Scientist: Which surface of the target does this minibinder cover?

Colleague: A largely helical patch, with neighbouring loops, on a winged helix family two-component transcriptional regulator from the Microgenomates group.

Scientist: The target sequence, possibly a single domain, is: MYKILVAEDDKLLANAYKVKLAREGYDVLIAADGNEVISTIDNFVPDLIVLDLIMPKTDGFLVLEHLKKSDKWKNVPVLVSSNLSQSEDIVRATKLGADDYIVKSDLSMKVLGDKIKALLLKKGTPKP

The 63-residue binder starts as: SRFARNIRVVRLYLNYLAELGVPDSDYDQTRAYVRREYTEAEQRVALPLIDAYLAEARRRRAQ

Co-folded model of the target and the binder:
């Protein structure tokens, strides 16, 4: 069973992600800010991370950078799901190591599910 | 602004609920959340929007 860590501070959107991904057979943990990502990642050990770049008290670009500089986490796919739609934000996330990027206004639950499935297939099964 | 953000968020969430084909109770829970957490100005926009999505969901099930 693949484990998905979702970093999203909005409780409505977090619930939508959890409902969709749980129905597809994923084990889902919600982190409401970057501190929760960092504090829970070692125990949860996700196979994929969905990351919102804008969260309270956290610069999501810094979280992305931290994950991708970590020998332990750098190979875990990160799907950025954010309201930031400027090309420079997308380029910056890609340069920091984001594996895919989706603008929330363009997001459907089918597209979200398809992108997660594709990233997991591309990276293989990271479980030991 | 908070107002613009909250209206955008609830619309996005309602689009997700519609795509998932959720039961009426999920729309009722969304209404309860909005009544509890949103300002009166936000509720004036969000509550009719929730009701419109619920009506469309019921129409689709009747087809």
């Amino acid at each position: 069973m693949y484990k998905i860590l979702v970093a999203e501070d909005d409780k409505l959107l977090a619930n939508a992600y959890k409902v969709k991904l749980a129905r597809e057979g994923y084990d889902v943990l919600i982190a409401a800010d970057g501190n929760e990502v960092i504090s829970t990642i070692d125990n949860f050990v996700p196979d994929l991370i969905v990351l919102d770049l804008i969260m309270p008290k956290t610069d999501g670009f810094l979280v992305l950078e931290h994950l991708k500089k970590s020998d332990k986490w750098k190979n875990v796919p990160v799907l950025v799901s954010s309201n930031l739609s400027q090309s420079e934000d997308i380029v910056r996330a890609t340069k920091l190591g984001a594996d895919d990027y989706i603008v929330k206004s363009d997001l459907s639950m089918k597209v979200l599910g398809d992108k997660i499935k594709a990233l997991l297939l591309k990276k293989g099964t990271p479980k030991p | 602004s908070r107002f613009a953000r909250n209206i955008r968020v609830v619309r996005l969430y309602l689009n997700y609920l519609a795509e998932l084909g959720v039961p009426d109770s999920d729309y009722d829970q969304t209404r309860a959340y909005v009544r509890r957490e949103y300002t009166e100005a936000e509720q004036r926009v969000a509550l009719p929007l929730i009701d419109a999505y619920l009506a469309e969901a019921r129409r689709r099930r009747a087809q």

What kind of evidence do we have?

Colleague: All the structures and outcomes are computed, and none is confirmed by experiment.

Scientist: The first step is p.Tyr13Ile, in the binder's first helix. The tyrosine lies against target Leu12 and Ala16 and hydrogen-bonds to target Asn15. What happens?

Colleague: Predicted affinity falls, so the parent, meaning the best design so far, stays unchanged. The variant has no reliable pose, but isoleucine lacks both ring and hydroxyl, and either could matter.

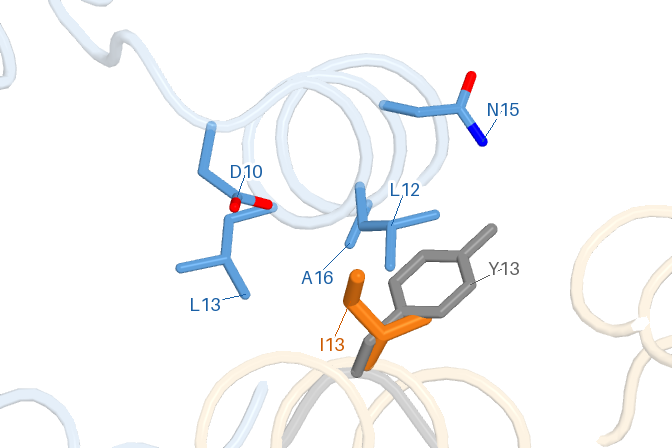
The p.Tyr13Ile variant is laid onto the parent's pose, with the old side chain gray, the new one orange, and target Asp10, Leu12, Leu13, Asn15 and Ala16 blue. The close-ups each come from a single predicted structure, whose polar contacts are dashed; a bond that most other predictions lack is treated as absent in the text.

Scientist: In the same helix, Glu19 touches target Met109 and hydrogen-bonds to the backbone of Met109 and Lys110. What about p.Glu19Asn?

Colleague: It is predicted to be harmful. No dependable arrangement emerges; a shorter, neutral side chain is probably a poorer partner for that backbone.

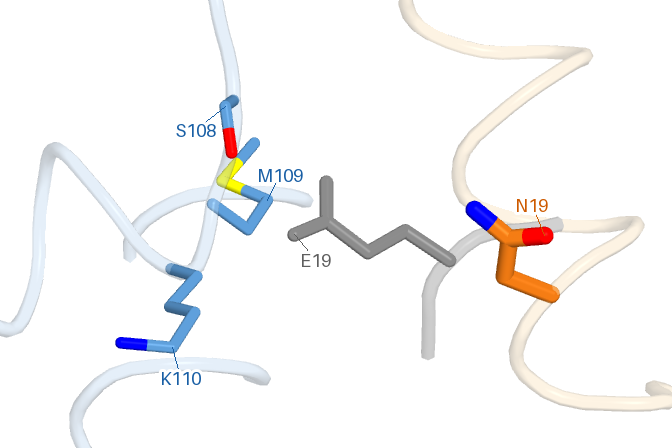
The p.Glu19Asn change appears beside target Ser108, Met109 and Lys110.

Scientist: And p.Tyr16Leu? This first-helix tyrosine rests on target Ala16, Leu107 and Met109.

Colleague: The modelled interaction gets stronger, and this becomes the parent. Leucine contacts target Ala16 and Val19, while binder Tyr13 gains packing against target Asn15. A smaller hydrophobic residue may let the helix sit more snugly.

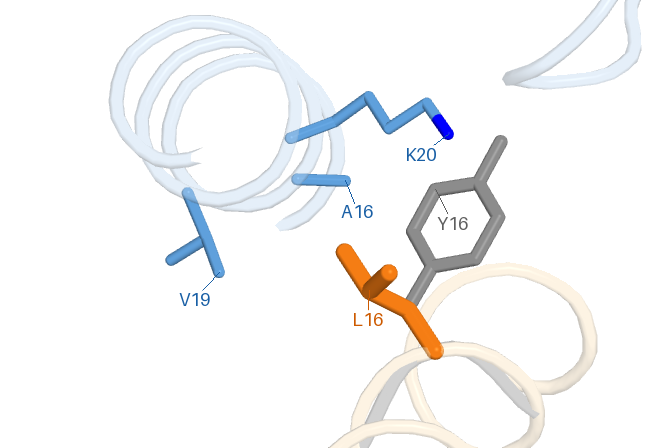
For p.Tyr16Leu, the old binder is laid onto the new pose beside target Ala16, Val19 and Lys20.

Scientist: Asp26, in the binder's second helix, has no lasting contact with the target. What does p.Asp26Phe do?

Colleague: It is predicted to boost binding and is carried forward. The ring meets target Val19, plausibly covering a hydrophobic spot that aspartate cannot. Other contacts adjust: binder Leu12 gains target Leu13 and binder Glu19 gains Ser108 and a Lys110 backbone bond, while some packing against target Asn15 and Arg23 goes.

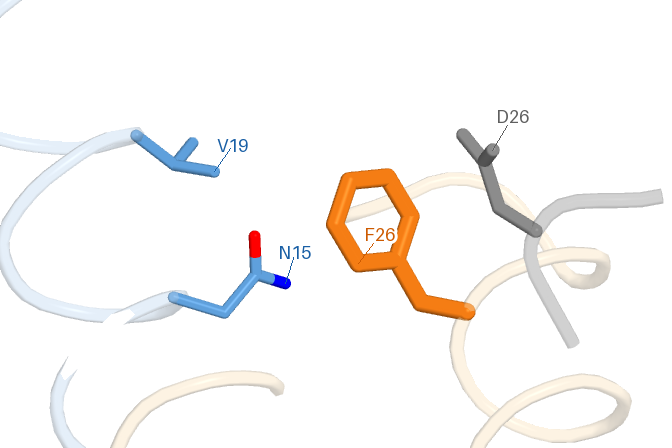
Target Asn15 and Val19 are drawn with p.Asp26Phe.

Scientist: Binder Tyr13 now touches target Leu12, Leu13 and Ala16 and still bonds to Asn15. How does p.Tyr13Arg fare?

Colleague: Predicted affinity falls sharply. The binder cannot be placed with confidence, but a flexible, charged side chain probably suits those nonpolar neighbours poorly.

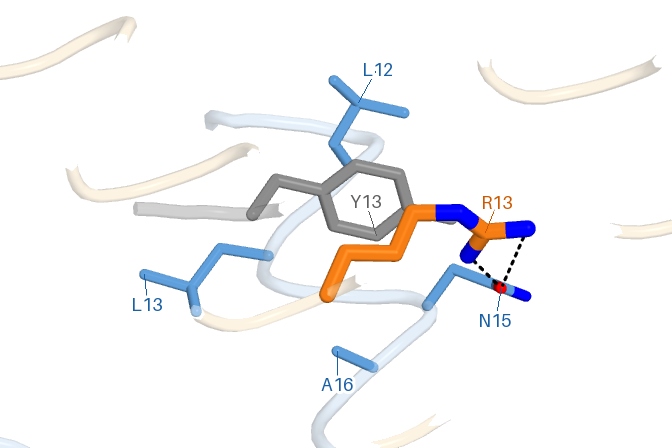
The p.Tyr13Arg change is shown among target Leu12, Leu13, Asn15 and Ala16.

Scientist: What about p.Val9Thr, where the first-helix valine contacts target Leu13?

Colleague: That is predicted to be highly advantageous, and it joins the parent. Threonine keeps Leu13 and also touches target Asp10. It has valine's shape with a hydroxyl replacing one methyl, which may suit a border between hydrophobic and charged surface, although no hydrogen bond appears.

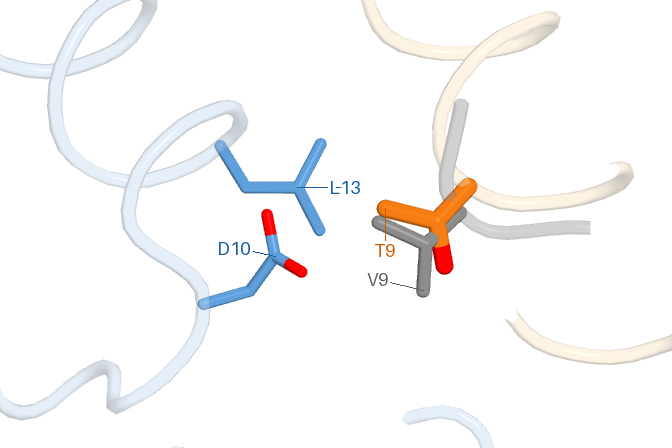
Target Asp10 and Leu13 accompany p.Val9Thr.

Scientist: Binder Glu19 lies along target Ser108 and Met109, bonding to the Met109 and Lys110 backbone. What comes of p.Glu19Asp?

Colleague: The modelled interaction gets much weaker. Aspartate holds no stable contact, and binder Tyr13 loses target Leu13. The charge is the same but the chain is one carbon shorter, so reach seems to matter, as it may with asparagine.

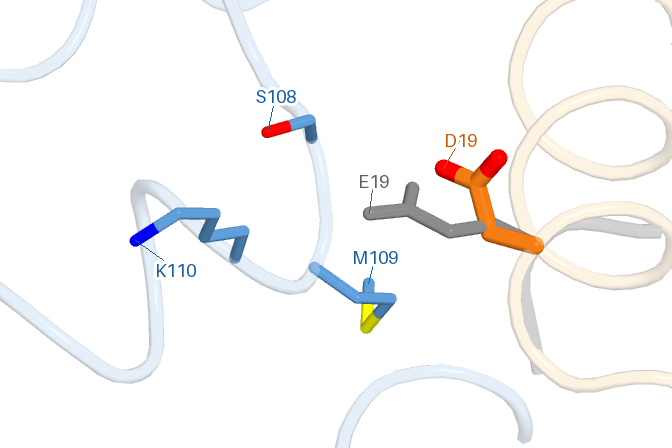
The p.Glu19Asp change is drawn with target Ser108, Met109 and Lys110.

Scientist: Thr30, in the binder's second helix, only grazes target Leu12. And p.Thr30Ile?

Colleague: It is predicted to be very damaging. Isoleucine does settle against that leucine, but binder Val10 loses it, and binder Tyr13 and Leu16 lose target Leu13 and Ser108, respectively. The extra bulk may unseat the first helix.

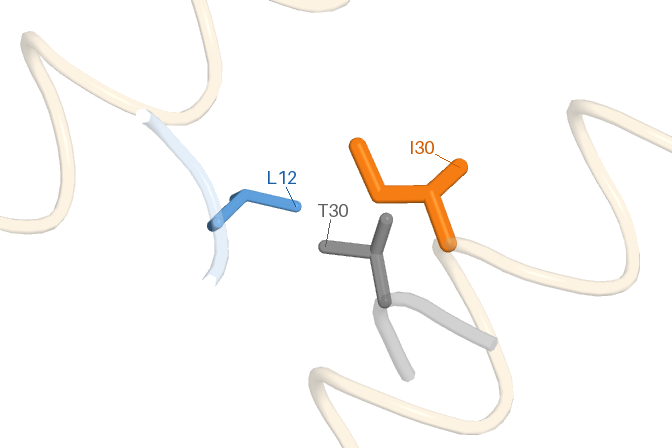
Target Leu12 is shown next to p.Thr30Ile.

Scientist: The binder's own Leu12, in the first helix, sits against target Leu13 and Leu107. What does p.Leu12Arg do?

Colleague: It is predicted to diminish binding greatly. Arginine merely brushes target Asn83 and Lys104. Binder Thr9 and Tyr13 both lose target Leu13, and binder Glu19 loses Ser108. The charge probably disrupts a small hydrophobic cluster.

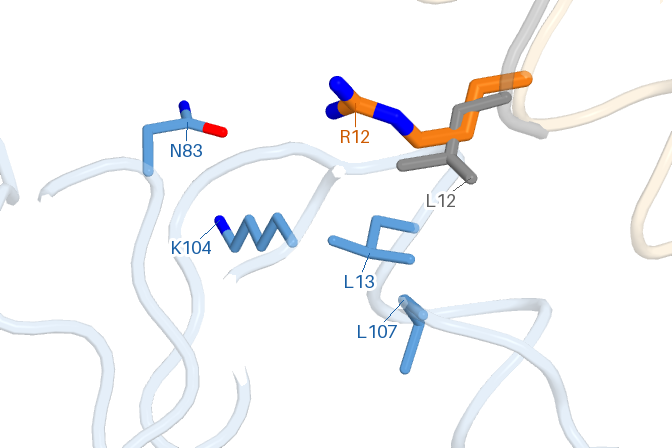
The p.Leu12Arg change appears with target Leu13, Asn83, Lys104 and Leu107.

Scientist: How about p.Tyr13Phe? The parent's tyrosine covers target Leu12, Leu13 and Ala16 and bonds to Asn15.

Colleague: Predicted affinity falls steeply, and no trustworthy pose remains. Only the hydroxyl is removed, which suggests that its hydrogen bond to target Asn15 is important.

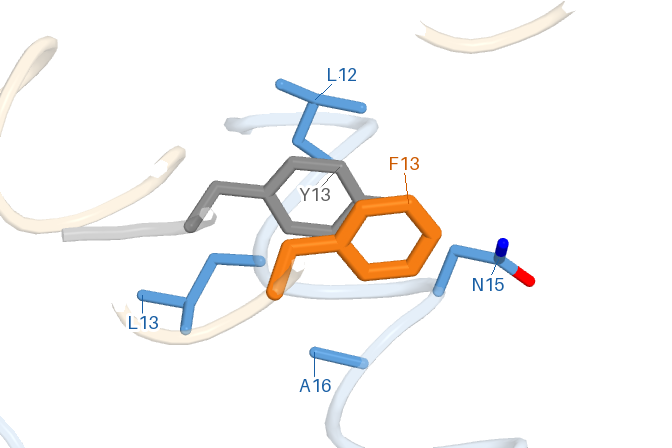
Target Leu12, Leu13, Asn15 and Ala16 are drawn around p.Tyr13Phe.

Scientist: Leu20, in the binder's first helix, touches target Val19, Lys20 and Met109, and its backbone bonds to Arg23. What follows from p.Leu20Glu?

Colleague: The change is predicted to be very harmful. Glutamate forms a salt bridge with target Arg23 but gives up leucine's packing partners. The binder shifts, bringing its Arg8 to target Asn83 and Ser105 while its Leu12 and Tyr13 leave target Leu13. The charge pair apparently cannot repay the lost hydrophobic contact.

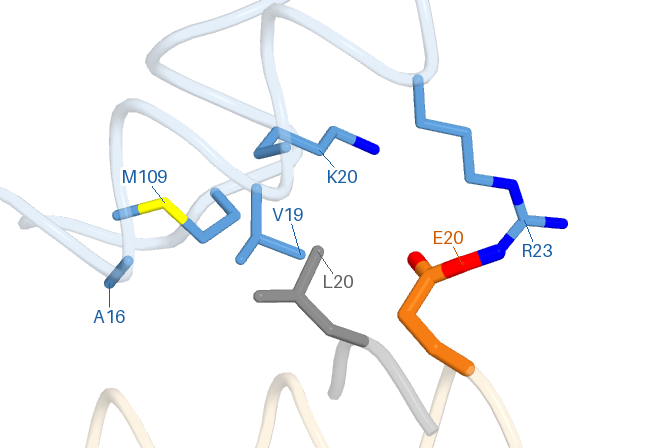
The p.Leu20Glu change is shown with target Ala16, Val19, Lys20, Arg23 and Met109.

Scientist: And p.Tyr13Met, replacing the ring that lies on target Leu12, Leu13 and Ala16 and the hydroxyl that reaches Asn15?

Colleague: The modelled interaction gets far weaker. The pose is uncertain, but methionine offers neither a flat ring nor a hydroxyl, so hydrophobicity alone seems insufficient here.

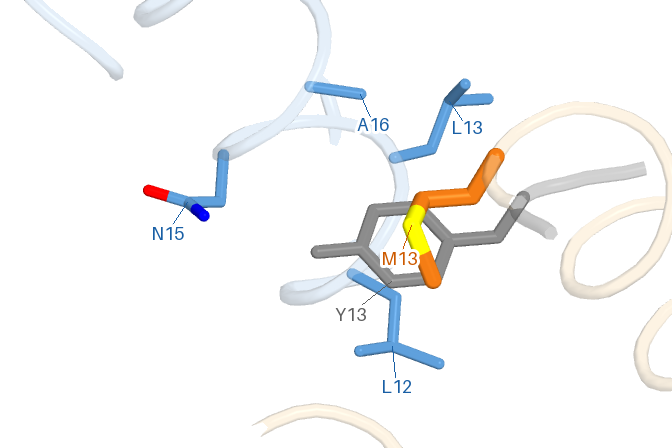
Target Leu12, Leu13, Asn15 and Ala16 appear beside p.Tyr13Met.

Scientist: The binder's Asn15, in the first helix, makes no persistent target contact. What about p.Asn15Lys?

Colleague: Predicted affinity rises, giving a new parent. Lysine hydrogen-bonds to the backbone of target Leu107, although binder Glu19 loses its bond to target Lys110. Lysine's length probably lets its amine reach a carbonyl that asparagine cannot.

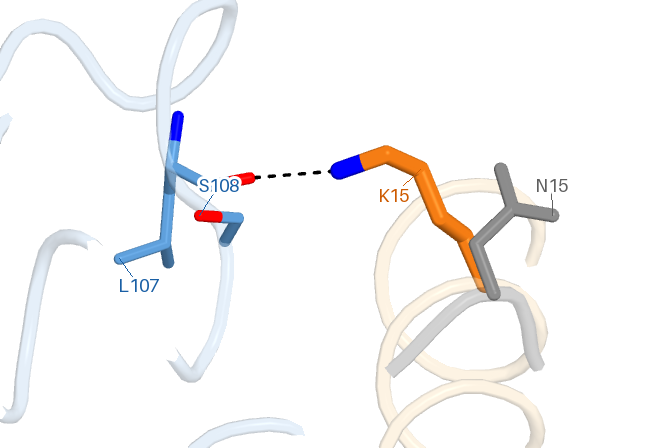
The p.Asn15Lys change is drawn beside target Leu107 and Ser108.

Scientist: Binder Leu16 now nestles against target Ala16, Leu107, Ser108 and Met109. How does p.Leu16Val do?

Colleague: It is predicted to be severely damaging. Valine touches target Val19 and Met109 in a shifted pose. Some new contacts form elsewhere, but binder Lys15 loses its backbone bond and binder Tyr13 loses target Leu13. Valine may be too short to fill leucine's place.

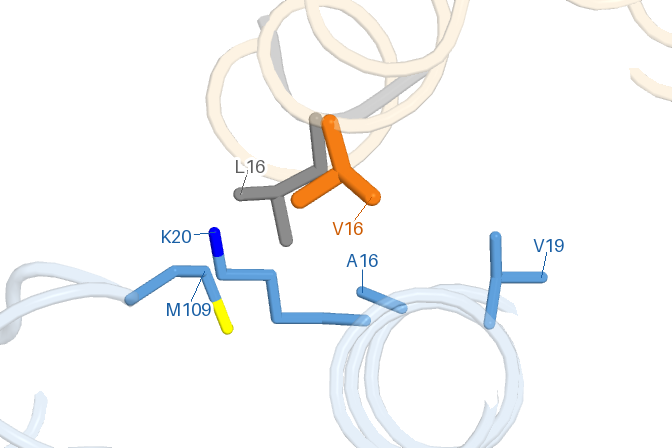
For p.Leu16Val, the old binder is laid onto the new pose with target Ala16, Val19, Lys20 and Met109.

Scientist: Starting from that same leucine and its contacts, what does p.Leu16Ile give?

Colleague: Predicted affinity falls a long way. Isoleucine keeps target Ala16 and Met109 but misses Leu107 and Ser108, and binder Lys15 and Tyr13 suffer the same losses as with valine. Since the size is unchanged, branching next to the backbone, which valine shares, is the likely problem.

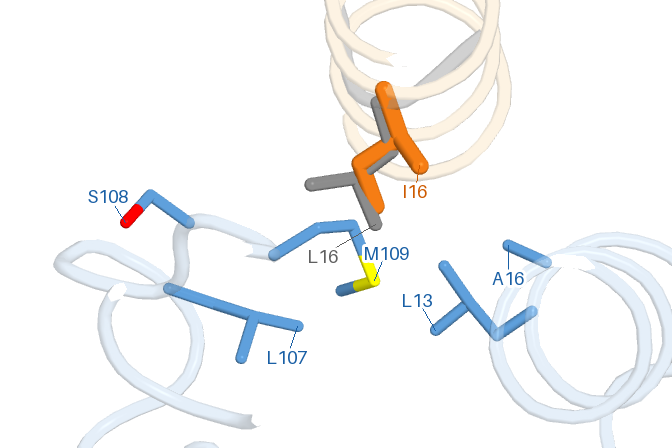
Target Leu13, Ala16, Leu107, Ser108 and Met109 are shown with p.Leu16Ile.

Scientist: Binder Lys15 bonds to the backbone of target Leu107. What happens with p.Lys15Val?

Colleague: This step is predicted to diminish binding. Valine finds no lasting partner, though binder Glu19 regains its bond to target Lys110. That trade suggests the lysine's interaction is the more valuable one.

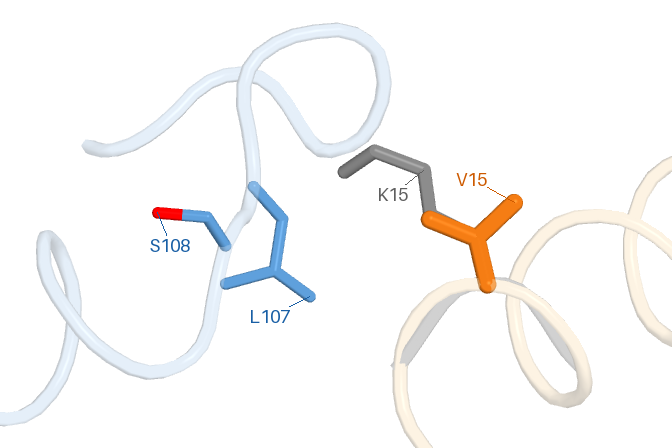
The p.Lys15Val change appears near target Leu107 and Ser108.

Scientist: And p.Lys15Asp, replacing the same lysine that reaches target Leu107?

Colleague: The modelled interaction gets a great deal weaker. Aspartate does not engage the target, and the binder moves: its Thr9 trades target Asp10 for Leu12, and its Leu12 and Tyr13 leave target Leu13. A carboxylate cannot donate lysine's hydrogen bond and may be unfavorable near a backbone carbonyl.

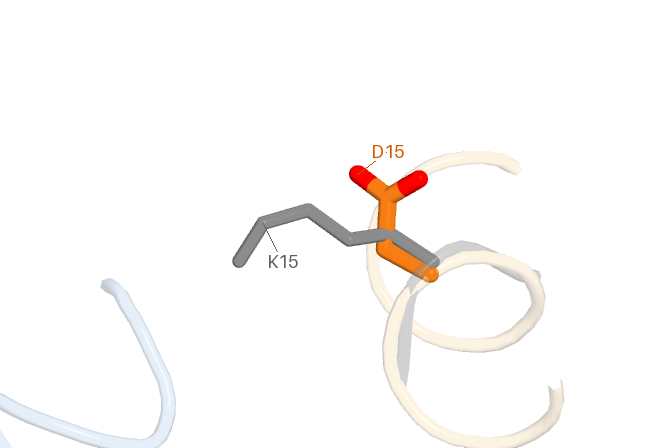
For p.Lys15Asp, the old binder is laid onto the new pose, with no target residue near enough to draw.

Scientist: What about p.Thr30Lys, at the binder threonine that skims target Leu12?

Colleague: It is predicted to be strongly harmful. Without a reliable pose, contacts cannot explain why, though both lysine and isoleucine are larger than threonine and room may be limited.

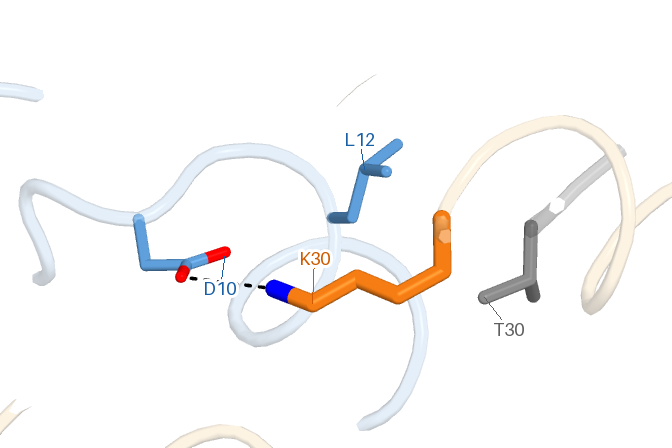
Target Asp10 and Leu12 are drawn with p.Thr30Lys.

Scientist: Which design comes out best overall?

Colleague: The one carrying p.Val9Thr, p.Asn15Lys, p.Tyr16Leu and p.Asp26Phe. Its interface is modelled with confidence, and its predicted binding is far stronger than the starting design's.

Its sequence is: SRFARNIRTVRLYLKLLAELGVPDSFYDQTRAYVRREYTEAEQRVALPLIDAYLAEARRRRAQ

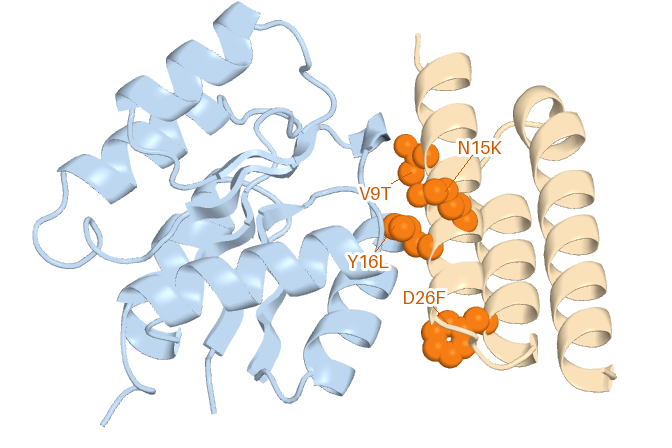
The whole final complex shows the target in pale blue and the binder in pale orange, with side chains that differ from the start as orange spheres.

Scientist: So what does this target want from a binder?

Colleague: The predictions favor a first helix with a closely fitted hydrophobic face. That means leucine at binder position 12 against target Leu13, leucine at 16 against target Ala16 and the Leu107 to Met109 stretch, and leucine at 20 against target Val19, Lys20 and Met109. At position 13 they favor tyrosine, whose ring packs while its hydroxyl reaches target Asn15.

Around that face, they favor a small polar threonine at 9 beside target Asp10, and long side chains that reach the target's backbone: lysine at 15 and glutamate at 19. Binder Phe26 covers target Val19, while binder Val10 and Tyr33, neither of them varied, touch target Leu12.

They disfavor replacing binder Tyr13, putting arginine at 12 or glutamate at 20, branching near the backbone at 16, shortening 15 or 19, and enlarging 30. Here, a new contact tends to help predicted binding when the first helix stays seated.